# Side-chain replacements at a nanobody interface with EthD

A serine at the end of a helix marked the centre of the site on the bacterial ethyl tert-butyl ether degradation protein EthD. The starting nanobody reached it with each of its binding loops, CDR1, CDR2 and CDR3.

Target sequence: MIKLVMCVRRRPEMSRKEFQEYWRTHHGPLFQRFASAYKARRYVQSHTIDTPLNEDVRRSRGMSQEYDGVAEIWWESEEDFVDAISSAEGQRPRSVFLDDEAKFIDFSQSAAFFTQEHVLVKENG

Starting nanobody: QLQLVESGGGLVQAGGSMRLSCAASRNTTGDVVGWHRQAPGKQRELVAKILRPYPIYADSVKGRFTISRDNTKNTVYLQMNSLKVEDTAVYYCAAYDLVALANYWGQGTQVTVSS

Predicted structure:
Amino acid sequence: MIKLVMCVRRRPEMSRKEFQEYWRTHHGPLFQRFASAYKARRYVQSHTIDTPLNEDVRRSRGMSQEYDGVAEIWWESEEDFVDAISSAEGQRPRSVFLDDEAKFIDFSQSAAFFTQEHVLVKENG
Amino acid sequence: QLQLVESGGGLVQAGGSMRLSCAASRNTTGDVVGWHRQAPGKQRELVAKILRPYPIYADSVKGRFTISRDNTKNTVYLQMNSLKVEDTAVYYCAAYDLVALANYWGQGTQVTVSS
Repeated sequence: MIKLVMCVRRRPEMSRKEFQEYWRTHHGPLFQRFASAYKARRYVQSHTIDTPLNEDVRRSRGMSQEYDGVAEIWWESEEDFVDAISSAEGQRPRSVFLDDEAKFIDFSQSAAFFTQEHVLVKENG
Repeated sequence: QLQLVESGGGLVQAGGSMRLSCAASRNTTGDVVGWHRQAPGKQRELVAKILRPYPIYADSVKGRFTISRDNTKNTVYLQMNSLKVEDTAVYYCAAYDLVALANYWGQGTQVTVSS
């Protein structure tokens, strides 16, 4: 399993509330509709919440920036991802996702990178 | 525009080897480039494709075919070993530009494997 992590910032004309509403209620279902054709195994949106703890965590580490949310998408392998984005079945969904993302995400202020998970603490029952 | 020119096809005996070349009109390092084939009466199928170091092979060619890229020549190769009669097809080079979201195809080269 590999995971794409997207740390997203909203377009400057949108409030965080408008961005998160569009993301969950419009982009989310759009992704759900095409996830199988895109070979996505899991998709999670983490929406930044309005809490003073955000500032406390950043200040204690000298961090200056926060994002409006994080998207996480899983594929079975790097090869499956390459196949998903380049196959006839996956090219259209990718185009649809990119077009929709441009409506609410500020790409120049956002970040994306692939990760491999290492579980160091497991949740116990 | 991206132009793709295949070369290296021809006639070969079963068990033999052949290398196909696909010359691109520009650098394709950031593109997905590969080979599809179409045998008579069959649908066109993926043979192999590559993005950077990540090759993908059809199950029917794994272990026999190798795709590689020479970025200094803007060329992608398909090394075909242990050829079988069922490998007989027209082989097409294809590229998918991940930014422009556009597909490009070569004219195809015939590979014929005789028993």

All structures were computer models, and the effects on binding were predicted from them rather than measured. Numbering is sequential along each chain and follows no antibody scheme.

That serine, Ser86, closed an acidic helix bearing the target's Glu78, Glu79, Val82, Asp83 and Ile85, along which CDR2 lay. CDR3 extended to the following helix, which carried the target's Gln91, Arg94, Ser95 and Leu98. Each mutant was made from the current lead, initially the starting nanobody, and compared with it.

## CDR3 along the Gln91 helix

L101A, in CDR3, was predicted to leave binding essentially unchanged and was not kept. The binder's leucine had rested against the target's Ser95 and Leu98, whereas alanine only grazed Ser95. Either this edge contributed little, or a new contact between the binder's Tyr54 and the target's Val82 offset the loss.

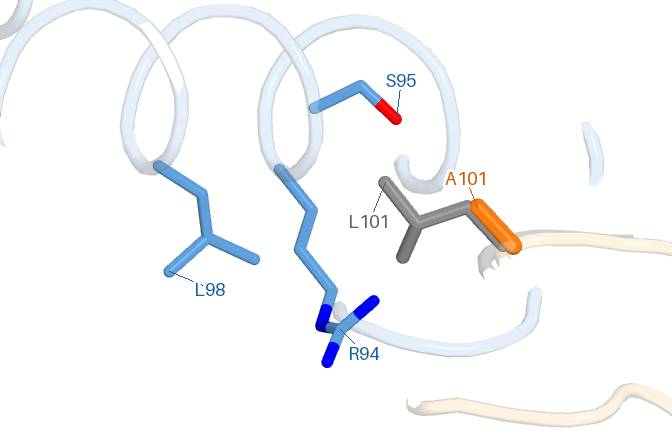
L101A is shown with the old side chain in gray, the new one in orange and the target's Arg94, Ser95 and Leu98 in blue. The close-ups each come from a single predicted structure, whose polar contacts are dashed; the text counts only contacts that most of the models share.

In the same loop, N103H was predicted to weaken binding greatly. The binder's Asn103 had formed a hydrogen bond with the target's Gln91, and the mutant could not be placed reliably on EthD. The bulkier ring may have been unable to reproduce the amide's bonding geometry.

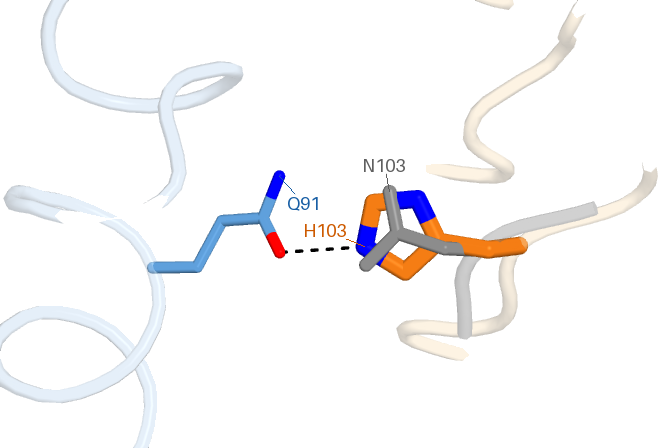
N103H is shown beside the target's Gln91.

## CDR2 and CDR1 on the acidic helix

The CDR2 replacement Y54V was predicted to strengthen binding greatly, and this mutant became the current lead. Tyrosine had leaned on the target's Glu78 and hydrogen-bonded to it. Valine gave up that bond but nestled against Glu78, Glu79 and Val82. Its compact, branched shape probably suited the nonpolar surface formed by Val82 and the glutamates' carbon chains.

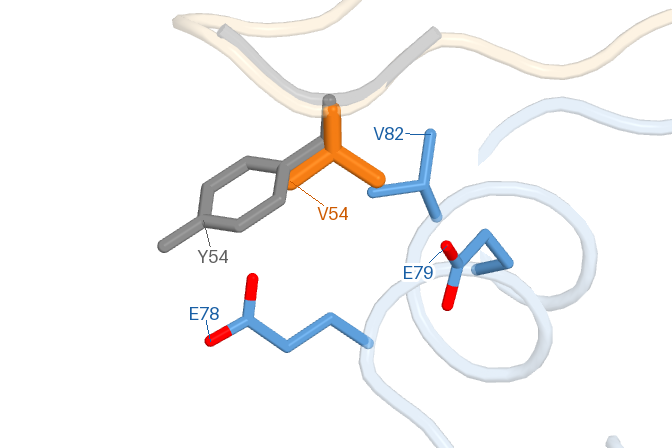
Y54V is shown with the target's Glu78, Glu79 and Val82.

A large predicted weakening followed L51R, also in CDR2. The binder's leucine had covered the target's Val82, but with arginine no dependable arrangement emerged. Burying a charge against a hydrophobic side chain is costly, which offered a plausible explanation.

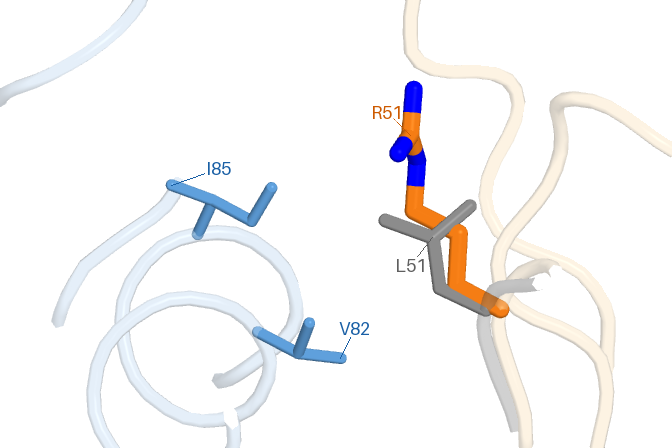
L51R appears near the target's Val82 and Ile85.

V32H+V54H, spanning CDR1 and CDR2, was predicted to weaken binding severely. The binder's Val32 had sat against the target's Ser86, and Val54 against Glu78, Glu79 and Val82. The mutant's placement was uncertain. Larger, more polar rings may have fitted poorly, but their separate effects could not be resolved.

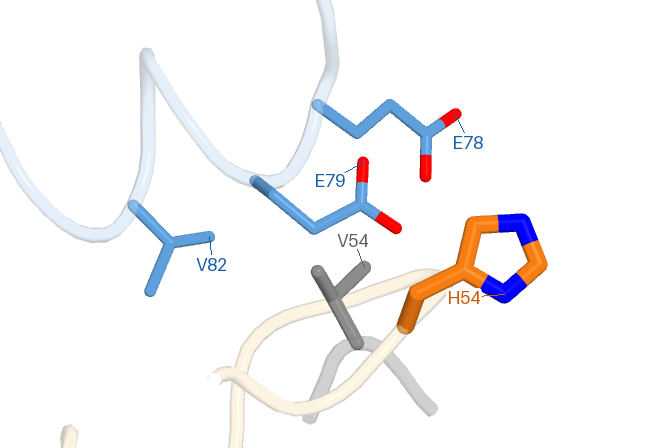
V54H is shown by the target's Glu78, Glu79 and Val82, with the mutant laid onto the earlier design's pose.

## The central patch and the CDR2 flank

In CDR3, Y96N was predicted to weaken binding sharply. Tyrosine had lain across the target's Ser86 and Gln91, while asparagine offered only a hydrogen bond to Gln91. That bond apparently could not repay the lost packing, perhaps because both partners could bond to water instead.

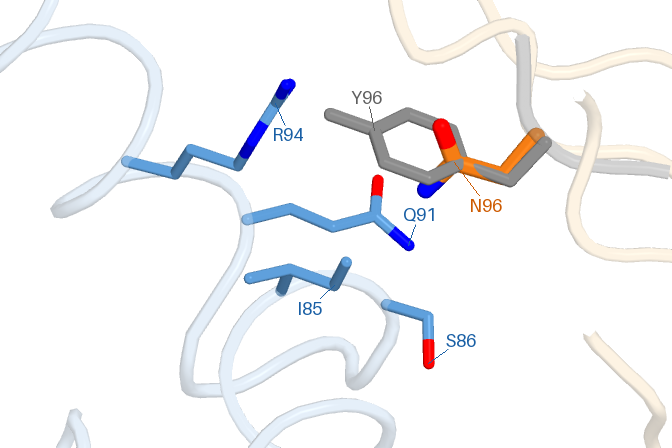
Y96N is shown among the target's Ile85, Ser86, Gln91 and Arg94.

I56V, in CDR2, was predicted to strengthen binding and joined Y54V in the current lead. Valine, shorter by one carbon, met the same target residues as isoleucine: Glu79, Val82 and Asp83. The contacts therefore did not explain the gain, although the smaller side chain may have fitted more easily.

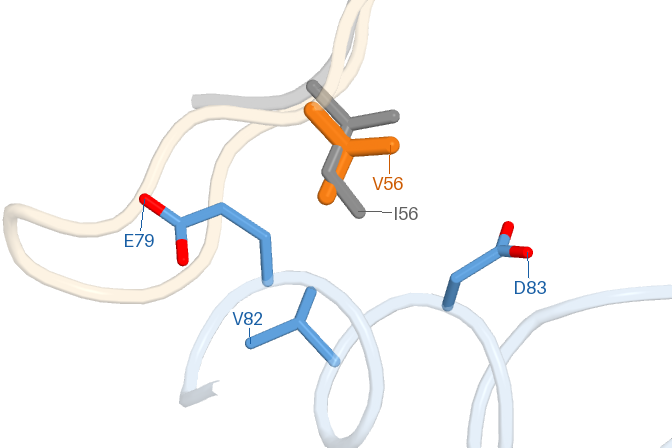
I56V is shown against the target's Glu79, Val82 and Asp83.

For the CDR2 pair L51Y+V54H, the prediction was much weaker binding. The binder's Tyr51 still met the target's Val82. His54 touched and hydrogen-bonded to the target's Glu78 but lost Glu79 and Val82, and the binder's Val56 came away from Val82 and Asp83. The loop seemed less well seated, though neither replacement could be blamed alone.

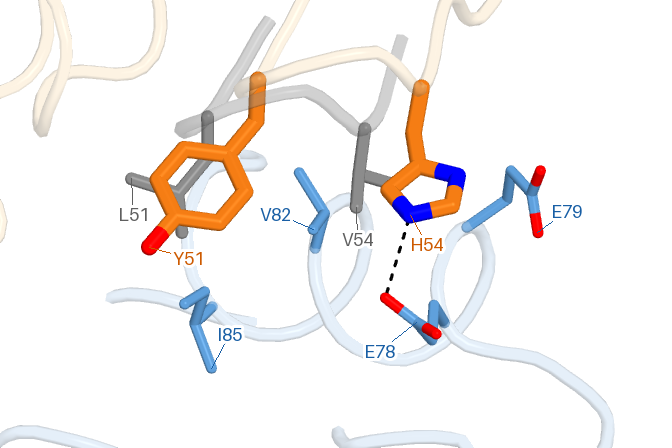
L51Y+V54H appears with the target's Glu78, Glu79, Val82 and Ile85.

The neighbouring replacement P55N was predicted to weaken binding. Both proline and asparagine merely brushed the target's Glu79, but the binder's Val56 lost contact with the target's Asp83. Because proline restricts the backbone, it may have helped indirectly by holding CDR2 in shape.

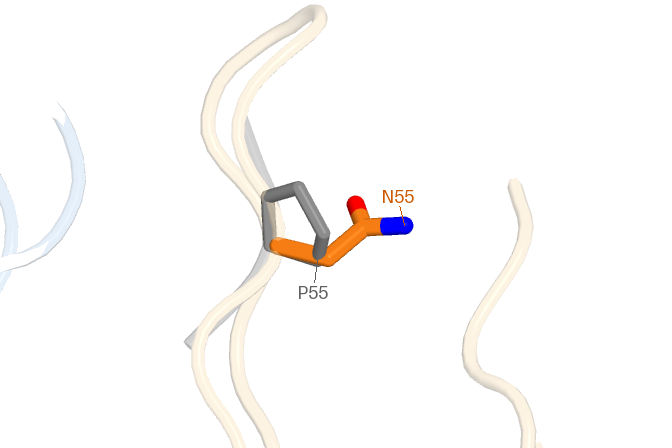
P55N is shown with no target residue close enough to be drawn.

## Around Gln91 and Asp83

Binding was predicted to weaken greatly with N103R in CDR3. Arginine exchanged the hydrogen bond to the target's Gln91 for one to the backbone of Ser86. The binder's Val56 and Leu101 also parted from the target's Asp83 and Leu98, respectively, suggesting that accommodating the long side chain disturbed the wider interface.

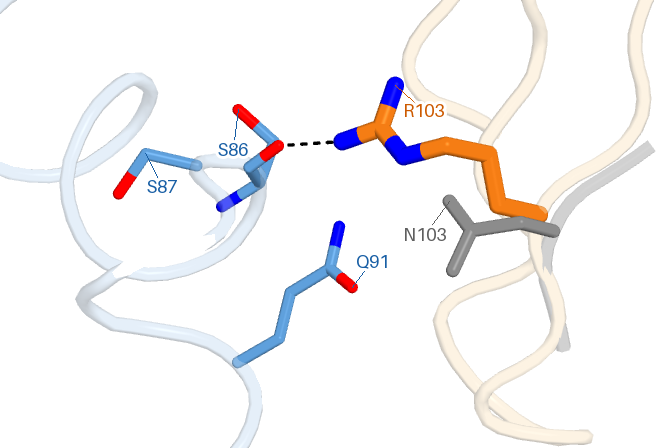
N103R is shown with the target's Ser86, Ser87 and Gln91.

At the same position, N103I was predicted to weaken binding steeply. Isoleucine's side chain could form no hydrogen bond and scarcely reached the target's Gln91, and the binder's Leu101 again lost the target's Leu98. Together with the histidine and arginine mutants, this pointed to a preference for a short amide facing Gln91.

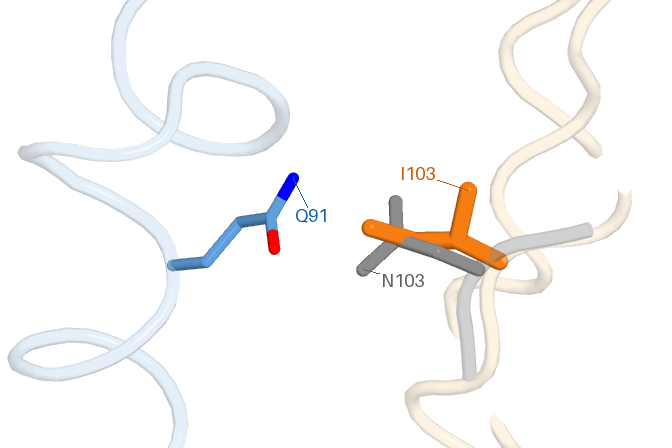
N103I appears next to the target's Gln91.

K49N, in CDR2, brought a large predicted weakening of binding. Lysine had lain against the target's Asp83, formed a salt bridge with it and donated a hydrogen bond to Ser86. Asparagine retained only a glancing contact with Ser86, presumably because it lacked both the charge and the reach.

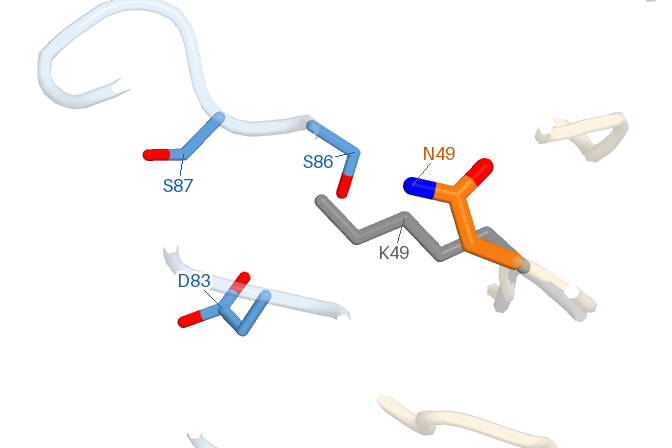
K49N is shown near the target's Asp83, Ser86 and Ser87.

Further along CDR2, V56R was predicted to weaken binding greatly. Arginine stayed against the target's Glu79 and gained a salt bridge to Asp83, but abandoned Val82 and approached the target's positively charged Lys39. The binder's Leu101 also lost the target's Leu98. Repulsion and poorer packing probably outweighed the new ion pair.

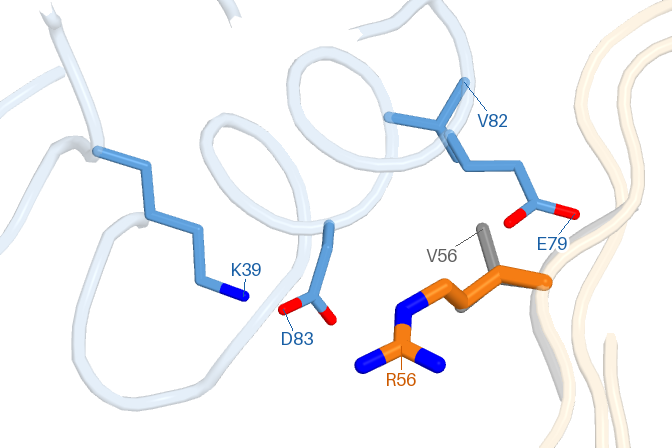
V56R is shown among the target's Lys39, Glu79, Val82 and Asp83.

## The surface from Glu78 to Arg94

The CDR1 mutant V32S was predicted to weaken binding severely. Valine had pressed against the target's Ser86, and with serine the model found no trustworthy docking position. Although that target residue was polar, it seemed to favor a nonpolar neighbour here.

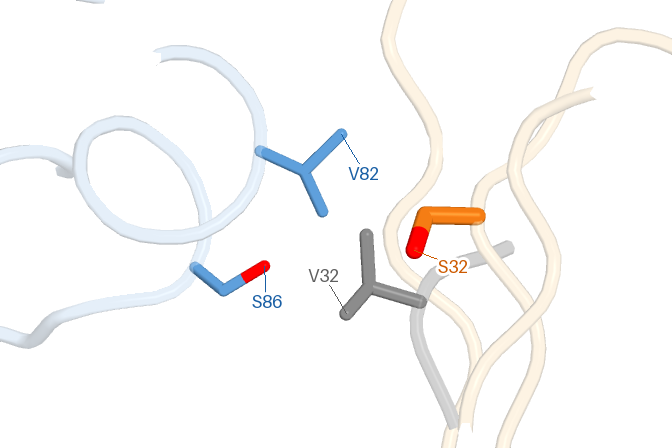
V32S appears beside the target's Val82 and Ser86.

With V54N in CDR2, binding was predicted to weaken sharply. Like the original tyrosine, asparagine touched and hydrogen-bonded to the target's Glu78 while missing Glu79 and Val82. Since asparagine is close to valine in size, valine's advantage probably lay in its nonpolar, branched shape rather than smallness alone.

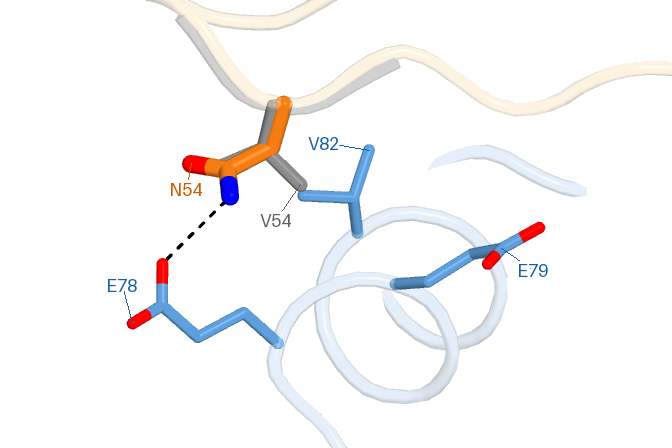
V54N is shown with the target's Glu78, Glu79 and Val82.

P53T+Y96V, in CDR2 and CDR3, was predicted to strengthen binding, and both replacements entered the current lead. Binder position 53 had no consistent target contact before or after. Val96 preserved the packing against the target's Ser86 and Gln91 that asparagine had lost, so an aromatic ring appeared unnecessary. The unchanged contacts did not explain the gain, and neither replacement was tested alone.

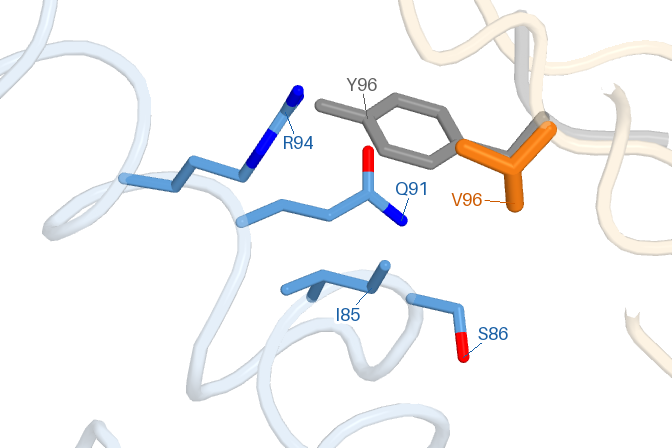
Y96V is shown among the target's Ile85, Ser86, Gln91 and Arg94.

V54H+L98W, in the same two loops, was predicted to weaken binding greatly. The binder's Trp98 kept leucine's contacts with the target's Ile85 and Arg94, including a backbone hydrogen bond to Arg94. His54 again bonded to the target's Glu78 and lost Glu79 and Val82. Elsewhere, the binder's Val32 gained the target's Ile85, while Val96 lost Gln91. Every mutant containing His54 fared poorly, but none isolated it, so tryptophan's effect remained unknown.

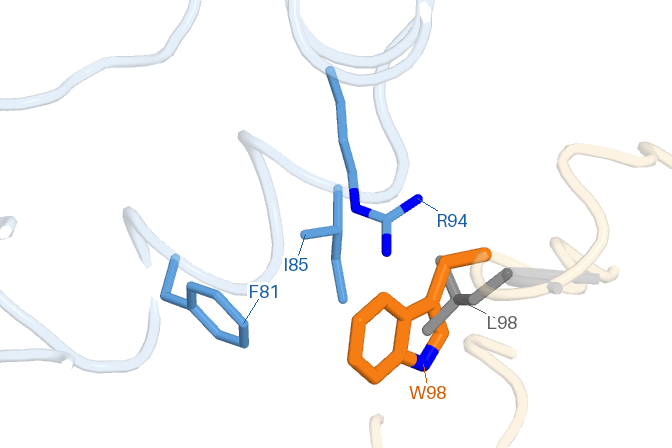
L98W appears with the target's Phe81, Ile85 and Arg94.

L98I, in CDR3, left predicted binding about level and was not carried forward. Isoleucine kept the contact with the target's Ile85 and the backbone hydrogen bond to Arg94, but no longer lay against Arg94. That extra packing appeared dispensable.

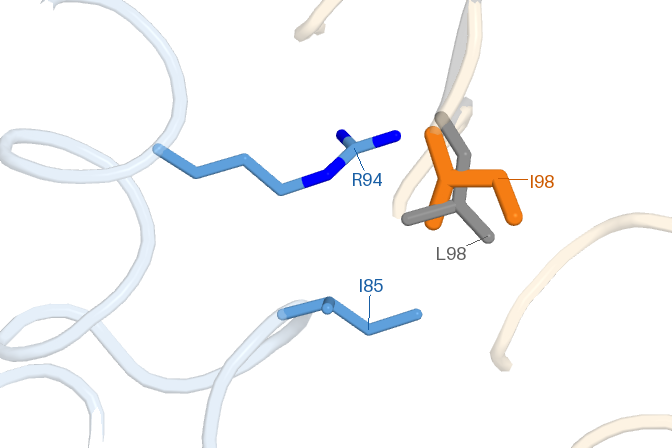
L98I is shown beside the target's Ile85 and Arg94.

## The interface as a whole

The best design carried P53T+Y54V+I56V+Y96V. Together these replacements were predicted to strengthen binding greatly over the starting nanobody, and the interface was modelled with confidence.

Final nanobody: QLQLVESGGGLVQAGGSMRLSCAASRNTTGDVVGWHRQAPGKQRELVAKILRTVPVYADSVKGRFTISRDNTKNTVYLQMNSLKVEDTAVYYCAAVDLVALANYWGQGTQVTVSS

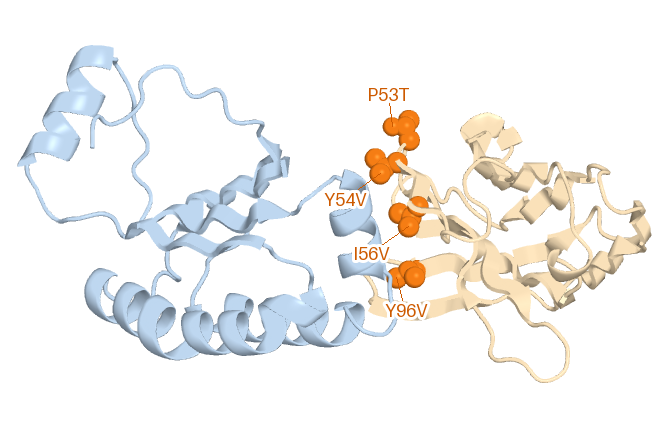
The whole final complex is shown with the target in pale blue, the binder in pale orange and the side chains that differ from the start as orange spheres.

Against this site, the predictions favored compact nonpolar side chains on the binder: Val54 and Val56 around the target's Glu79 and Val82, Leu51 on Val82, and Val32 between Val82 and Ser86. In CDR3, they favored packing from position 96 onto the target's Ser86 and Gln91, for which valine sufficed, and leucine or isoleucine at 98 against the target's Ile85. Binder position 101 tolerated alanine, while Pro55 was worth retaining, possibly for loop shape.

The favored polar anchors were the binder's Lys49, reaching the target's Asp83 and Ser86, and its Asn103, facing the target's Gln91. The predictions argued against replacing either, against arginine at binder positions 51 and 56 despite the acidic surface nearby, and against small polar side chains at 32, 54 and 96. No new hydrogen bond or salt bridge made up for the close packing it displaced.